Substitutions in a nanobody against a Paenibacillus WYL domain-containing protein

A lone phenylalanine was the only aromatic residue in this site on a WYL domain-containing protein from Paenibacillus. It sat on a surface built mostly of strands, among leucines, valines and lysines.

Target: MRNELEKRIGRVVTIIYADRRSGFTKRRIKLLGVEGNAVKAFCLERLAPRTFLLPSILAVEAYAPPAERRPRRESAGGYHALRR

Starting nanobody (VHH): DVQLVESGGGLVQPGGSLRLSCAASGDTSNIEYRGWYRQAPGKQRELVATIFKDGMKVYADSVKGRFTISRDNAKNTVYLQMNSLRPEDTAVYYCNAFVRRGPGYFTTYWGQGTLVTVSS

Folding the sequences together gives this model.
């Protein structure tokens, strides 16, 4: 998993993520970096920076063609997501 | 540190246009993305538009087709062209920069904001 994500830093990928509250979710993210167990990304669903736990990433989809749609469901910004 | 200075806010009639500018100075290497947020009275600050270092752009659904983010790398400046303005676009507009400070470590810098008022 780490090596797959590191190869795709700067790209948009789709991940299957284990969320403690809702089980697993499918998320479109722009990868920014991987450090330790932290995956730093811009979440295209939430339109905000987020940190994902590497062990909770169950799958990553291959890079999609540029013409594929990206859902835009988030209206609030990620002001609270990264302050540091 | 990165310093951000917004300009271009003001009073405009519905249907009008305005262009915001955000000049960056200081340690501007390692910026991952820059963008525009807005905050109306009594509301949370929301994303308007973001441009990544690779040129990818992202917009909030509420502004898609009306607003365009762009940049001039030679001037370290990001722009927001706002067309077909509506009263609900009235807000303080903030630019930001999301900057890599180390492996997996990022910091967000904000401008002080510029007021856009769309009078009905």
């Amino acid at each position: 998993m780490r090596n797959e994500l590191e190869k795709r830093i700067g790209r948009v990928v789709t991940i299957i993520y284990a969320d403690r509250r809702s089980g697993f979710t499918k998320r479109r993210i722009k990868l920014l970096g991987v450090e330790g167990n932290a995956v730093k990304a811009f979440c295209l669903e939430r339109l905000a920076p987020r940190t994902f736990l590497l062990p909770s990433i169950l799958a990553v989809e291959a890079y999609a063609p540029p013409a594929e749609r990206r859902p835009r469901r988030e209206s609030a910004g990620g002001y609270h997501a990264l302050r540091r | 540190d990165v310093q951000l200075v917004e300009s271009g806010g003001g009073l405009v009639q519905p249907g009008g246009s305005l262009r915001l500018s955000c000049a960056a100075s200081g340690d501007t290497s390692n910026i991952e993305y820059r963008g525009w947020y807005r905050q109306a009275p009594g509301k949370q600050r929301e994303l308007v538009a973001t441009i990544f270092k690779d040129g990818m752009k992202v917009y909030a659904d509420s502004v898609k087709g009306r607003f365009t983010i762009s940049r001039d790398n030679a001037k370290n400046t990001v722009y927001l062209q706002m067309n077909s303005l509506r009263p609900e676009d009235t807000a303080v507009y903030y630019c930001n920069a999301f900057v890599r400070r180390g492996p997996g470590y990022f910091t967000t810098y904000w401008g002080q904001g510029t007021l856009v008022t769309v009078s009905s």

Every structure and every effect on binding described here came from computation, with nothing measured at the bench. Numbering is sequential along each chain and follows no antibody scheme.

At the start, binder Tyr33 and Phe52 rested on that phenylalanine, target Phe42. Binder Phe52, Asp54 and Met56 gathered around target Lys30, while binder Phe98, Arg100 and Phe106 met target Leu32. Each design was made from the best one so far, the incumbent, and its substitutions were kept only if predicted binding improved.

1. D54K with F98W: predicted binding deteriorated sharply versus the incumbent. Binder Asp54 in CDR2 had formed a salt bridge with target Lys30, and Phe98 in CDR3 had lain against target Leu32 and Pro49. The new design could not be placed reliably, so its contacts were unknown. Repulsion between lysines and crowding by the larger ring were both plausible causes.

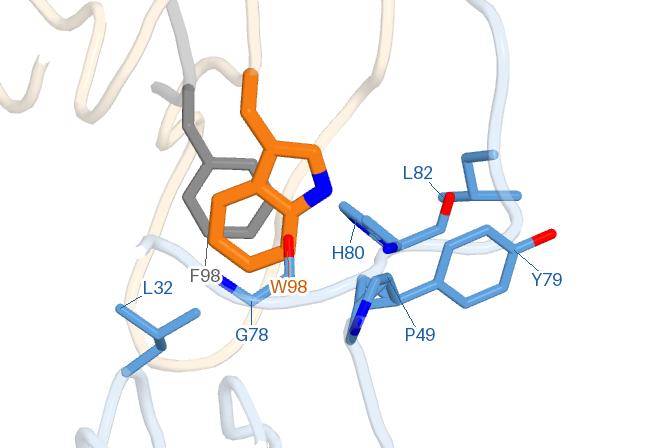
F98W near target Leu32 and Pro49, with the old side chain gray, the new one orange and target residues blue. Dashes in these pictures mark polar contacts in a single prediction; some don't hold up in repeat predictions, and the text doesn't count them.

2. Carrying K57L, the binder formed a modelled interaction that roughly matched the incumbent's. Lys57 in CDR2 had no consistent partner, and leucine only grazed target Tyr79 in a shifted pose. The added hydrophobic surface probably found too little to cover.

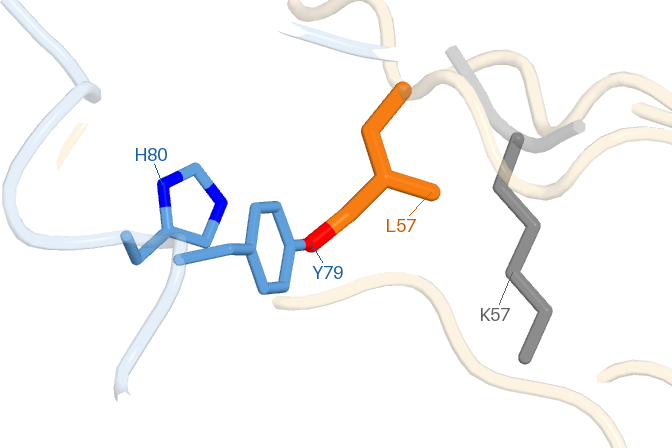
K57L with target Tyr79 and His80.

3. For G104T with F106D, the predicted call was worse. In CDR3, threonine only brushed target Glu35 and Lys40, as glycine had. Binder Phe106 had covered target Leu32 and Lys40, whereas aspartate formed a salt bridge with that lysine. The binder moved, bringing its Phe52 and Arg100 onto target Leu32 and pairing Arg100 with target Glu35. The new charge pairs apparently could not replace the ring, though the threonine may have contributed.

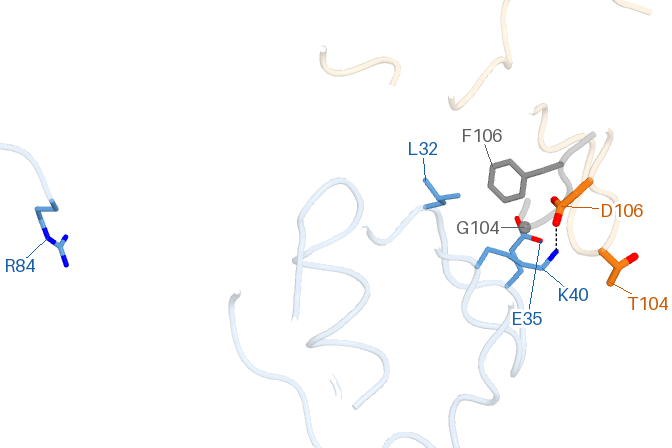
G104T and F106D with target Leu32, Glu35 and Lys40.

4. The E32Y form was predicted to grip the target less tightly. Glu32 in CDR1 had only skimmed target Leu32, and tyrosine settled against it. However, the pose changed and binder Arg100 lost its hydrogen bond to that leucine's backbone. Making room for the ring may have disturbed the wider fit.

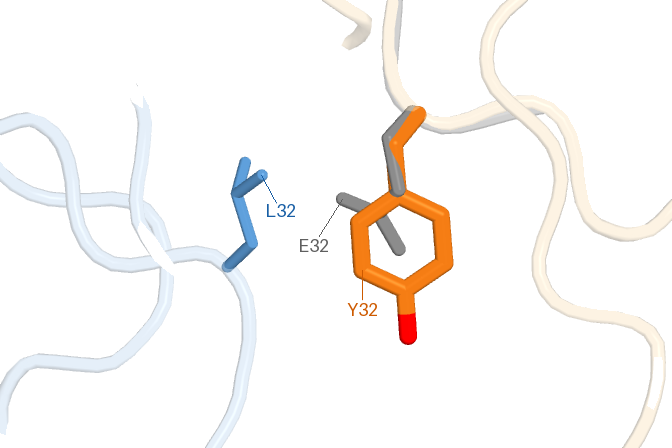
E32Y beside target Leu32, with the old binder overlaid on the new pose.

5. The binder bearing F106L was expected to stick worse than the incumbent. In a shifted pose, this CDR3 leucine still lay against target Lys40 but no longer covered target Leu32. Hydrophobicity alone seemed insufficient, perhaps because it took a broad ring to span both residues.

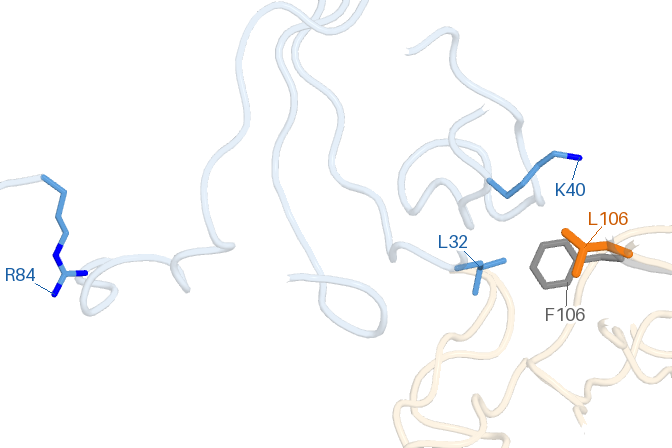
F106L with target Leu32, Lys40 and Arg84.

6. Y33I with F98S left the nanobody a weaker binder in the model. Position 33 in CDR1 traded target Phe42 for Leu32 as the pose moved, and the small, polar serine in CDR3 lost Phe98's contacts with target Leu32 and Pro49. Removing either aromatic ring could have caused the decline.

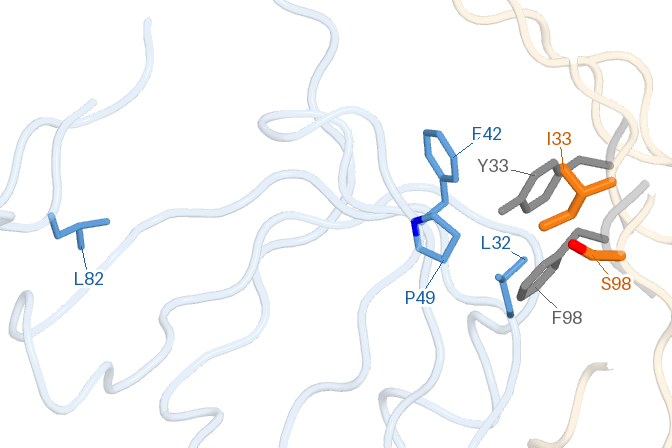
Y33I and F98S with target Leu32, Phe42 and Pro49.

7. K57W: computed binding held about steady versus the incumbent. Unlike the unengaged CDR2 lysine, tryptophan leaned on target Tyr79 and His80, with a change of pose. Taken with K57L, this suggested that reaching toward the target's C-terminal stretch offered little.

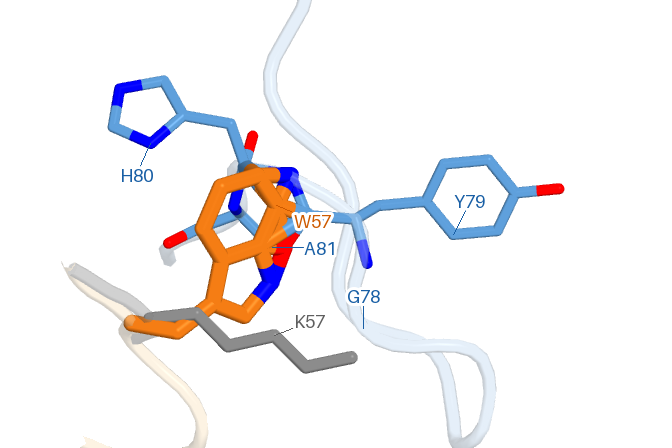
K57W near target Tyr79 and His80, with the old binder overlaid on the new pose.

8. Carrying Y59R and F106L, the binder formed a weaker predicted interaction than the incumbent. Position 59 in CDR2 only grazed target Leu47 with either side chain, while binder Leu106 again kept target Lys40 and lost Leu32. Since F106L had hurt on its own, it could account for this result, and the arginine brought no evident rescue.

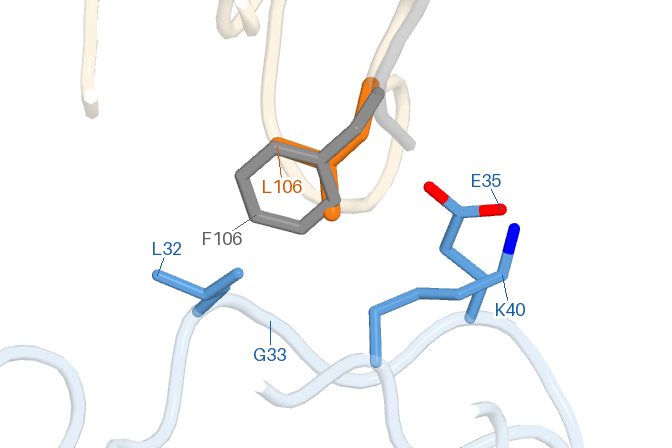
F106L near target Leu32 and Lys40, with the old binder overlaid on the new pose.

9. For M56Q, the computed call was worse. Met56 in CDR2 had nestled among target Val12, Lys30 and Leu44. Glutamine, similar in length but polar, exchanged that packing for a hydrogen bond to Lys30 as the binder shifted. This patch probably preferred a nonpolar partner, since even lysine offers a hydrocarbon stalk to pack against.

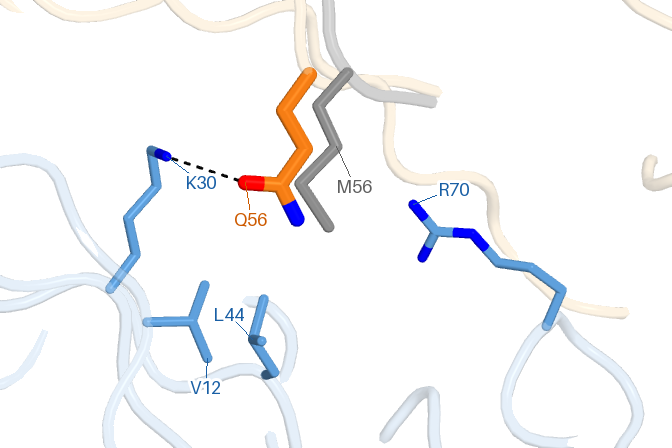
M56Q with target Val12, Lys30 and Leu44.

10. The R100Q form was predicted to grip about as tightly as the incumbent. Arg100 in CDR3 had hydrogen-bonded to the backbone of target Leu32, whereas glutamine found no lasting contact in the altered pose. That bond therefore looked dispensable, perhaps because water could satisfy the backbone equally well.

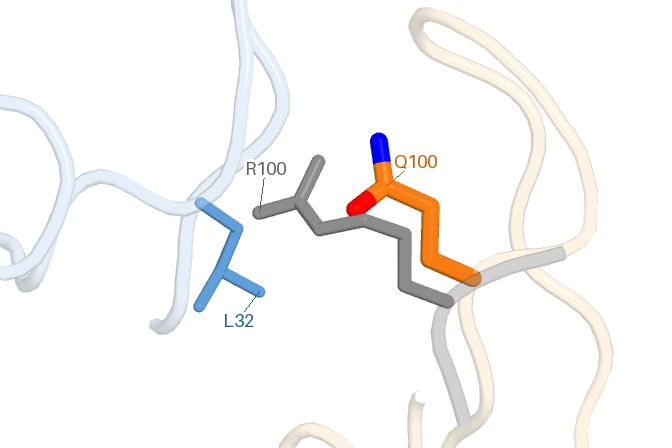
R100Q beside target Leu32.

11. The binder bearing T107Q was expected to stick about as well as the incumbent. The pose moved, but neither side chain at this CDR3 position engaged the target consistently, which fitted the neutral result.

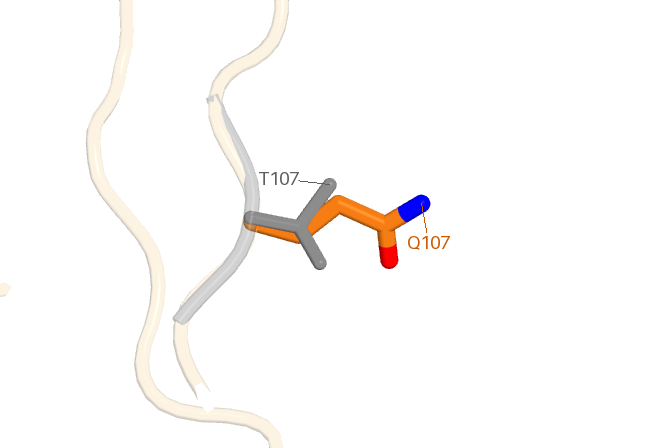
T107Q with the old binder overlaid on the new pose and no target residue near enough to draw.

12. Y105S with T108A left the nanobody a stronger predicted binder. Neither original CDR3 residue had held a stable contact. Afterward, Ser105 just brushed target Glu35, and Ala108 remained unengaged. These contacts did not explain the gain, although the changed pose hinted at an indirect effect on the loop. Neither substitution could be credited alone, and both passed into the new incumbent.

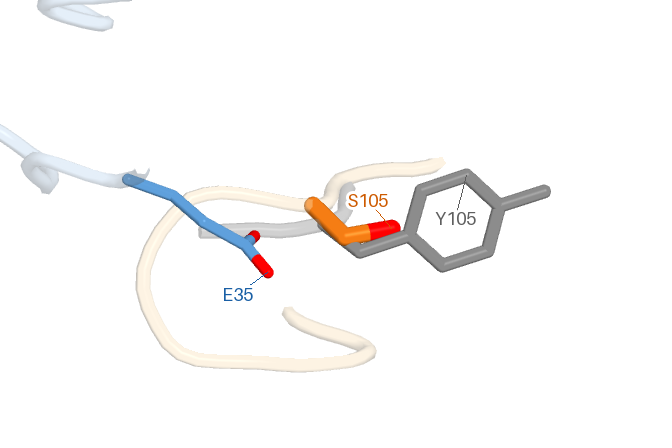
Y105S near target Glu35, with the old binder overlaid on the new pose.

13. E32N with S105R: modelled binding deteriorated greatly versus the new incumbent. Binder Glu32 now rested against target Leu32, and asparagine did likewise. Arginine in CDR3 lost Ser105's light touch on target Glu35, the pose moved, and binder Arg100 lost its bond to the target backbone. Those small changes hardly explained so large a drop, though renewed bulk at position 105 may have unsettled the loop.

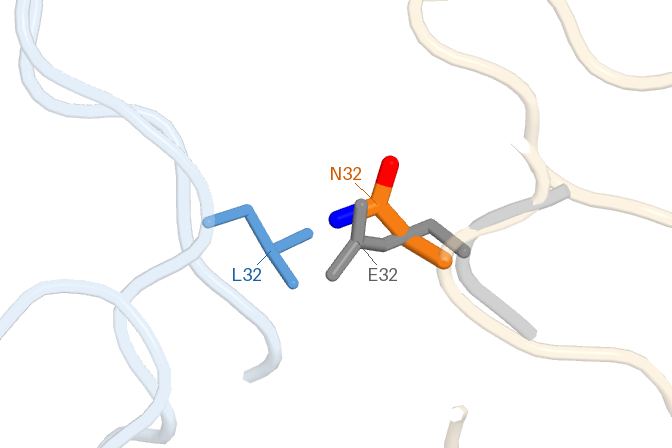
E32N beside target Leu32.

14. Carrying R100Y and G104Y, the binder formed a far weaker computed interaction than the incumbent. In CDR3, Tyr100 gave up the bond to target Leu32 and only skimmed Glu35. Binder Gly104 had been hydrogen-bonding through its backbone to target Glu35, whereas tyrosine lay against Glu35 and Ala38. Binder Pro103 also settled on Glu35 as the pose changed. The bulky rings may have forced a poorer fit, but their effects could not be separated.

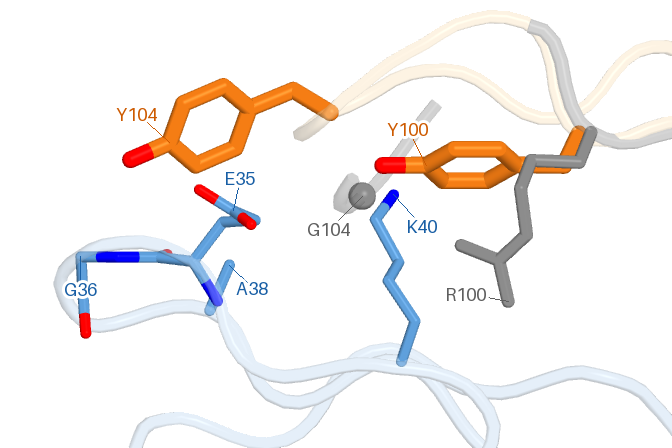
R100Y and G104Y near target Glu35 and Ala38, with the old binder overlaid on the new pose.

15. For G104S, the predicted call was no real difference. In place of glycine's backbone bond to target Glu35, the CDR3 serine rested against that residue, hydrogen-bonded to the backbone of target Val34 and used its own backbone to bond with target Lys40. The cost of stripping water from these polar groups may have cancelled their benefit.

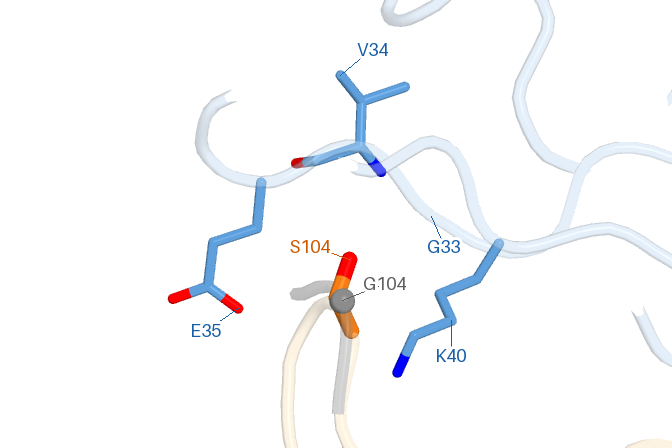
G104S with target Val34, Glu35 and Lys40.

16. The G104A form was predicted to grip the target more tightly. Alanine replaced glycine's backbone bond with packing against target Val34 and Glu35, and the shifted pose brought binder Pro103 onto Glu35 too. A methyl group plausibly filled a small space and restrained CDR3 without serine's polarity or tyrosine's bulk. This design became the incumbent.

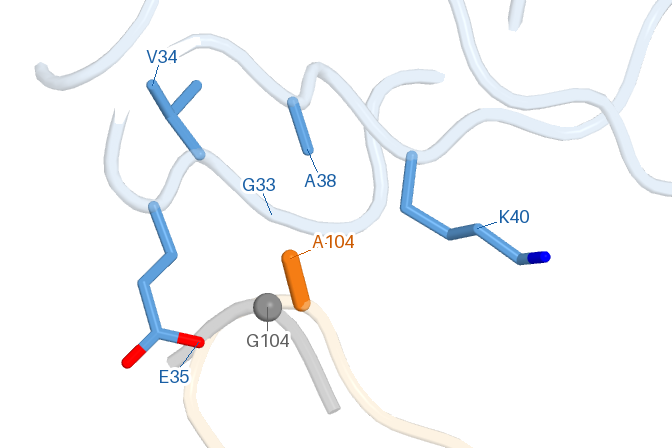
G104A with target Val34, Glu35, Ala38 and Lys40.

17. The binder bearing D54N and M56Y was expected to stick worse than the incumbent. In CDR2, asparagine exchanged the salt bridge with target Lys30 for a hydrogen bond to the backbone of target Gly10. Tyrosine kept methionine's contacts with target Val12 and Lys30 but lost Leu44. Binder Val58 reached target Phe42 in the new pose, apparently without making up for the lost charge pair, the altered packing or both.

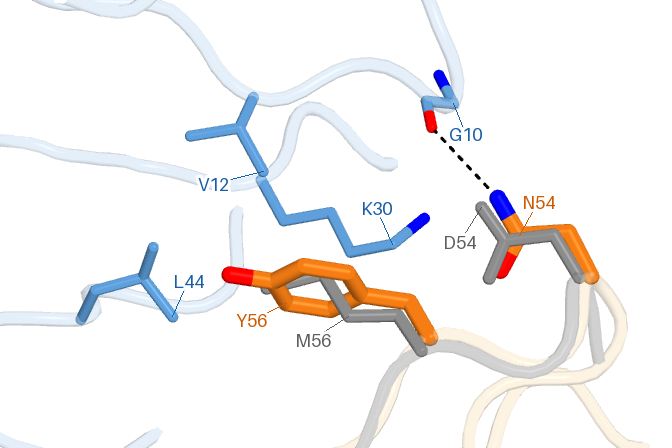
D54N and M56Y with target Gly10, Val12, Lys30 and Leu44.

The best overall was design 16, carrying G104A, Y105S and T108A. Its predicted binding was far better than that of the starting nanobody, with moderate confidence in the modelled interface.

Final sequence: DVQLVESGGGLVQPGGSLRLSCAASGDTSNIEYRGWYRQAPGKQRELVATIFKDGMKVYADSVKGRFTISRDNAKNTVYLQMNSLRPEDTAVYYCNAFVRRGPASFTAYWGQGTLVTVSS

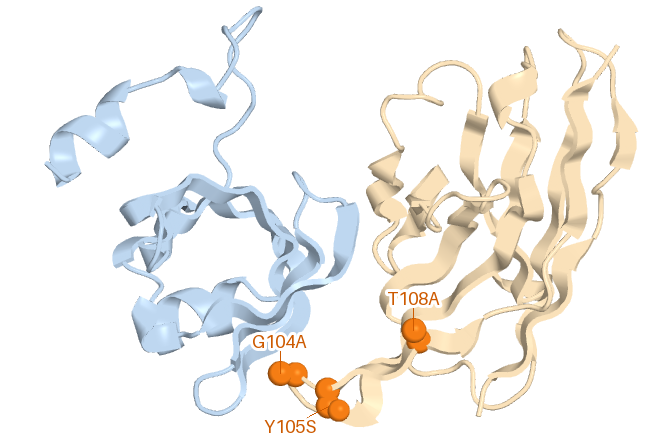
The final complex, with the target pale blue, the binder pale orange and side chains that differ from the start as orange spheres.

For this target, the predictions favored aromatic cover over the hydrophobic strand surface: binder Tyr33 and Phe52 on target Phe42, and binder Phe98 and Phe106 on target Leu32 and Lys40. The evidence was clearest at 106, where even leucine fell short. Positions 33 and 98 changed only in paired substitutions, and Phe52 was never varied, nor was framework Leu47, which lay against the target's own Leu47. Around target Lys30, the models favored a flexible nonpolar side chain at binder position 56 and, less certainly, an acid at 54.

Near target Val34 and Glu35, they favored small CDR3 residues, with alanine at 104 and the combination of Ser105 and Ala108. Binder positions 57 and 107 tolerated the substitutions tried, as 100 did glutamine, without gain. The predictions argued against tyrosine at binder position 32, probably against bulk at 104 and 105, and above all against trading established nonpolar packing for extra hydrogen bonds or salt bridges.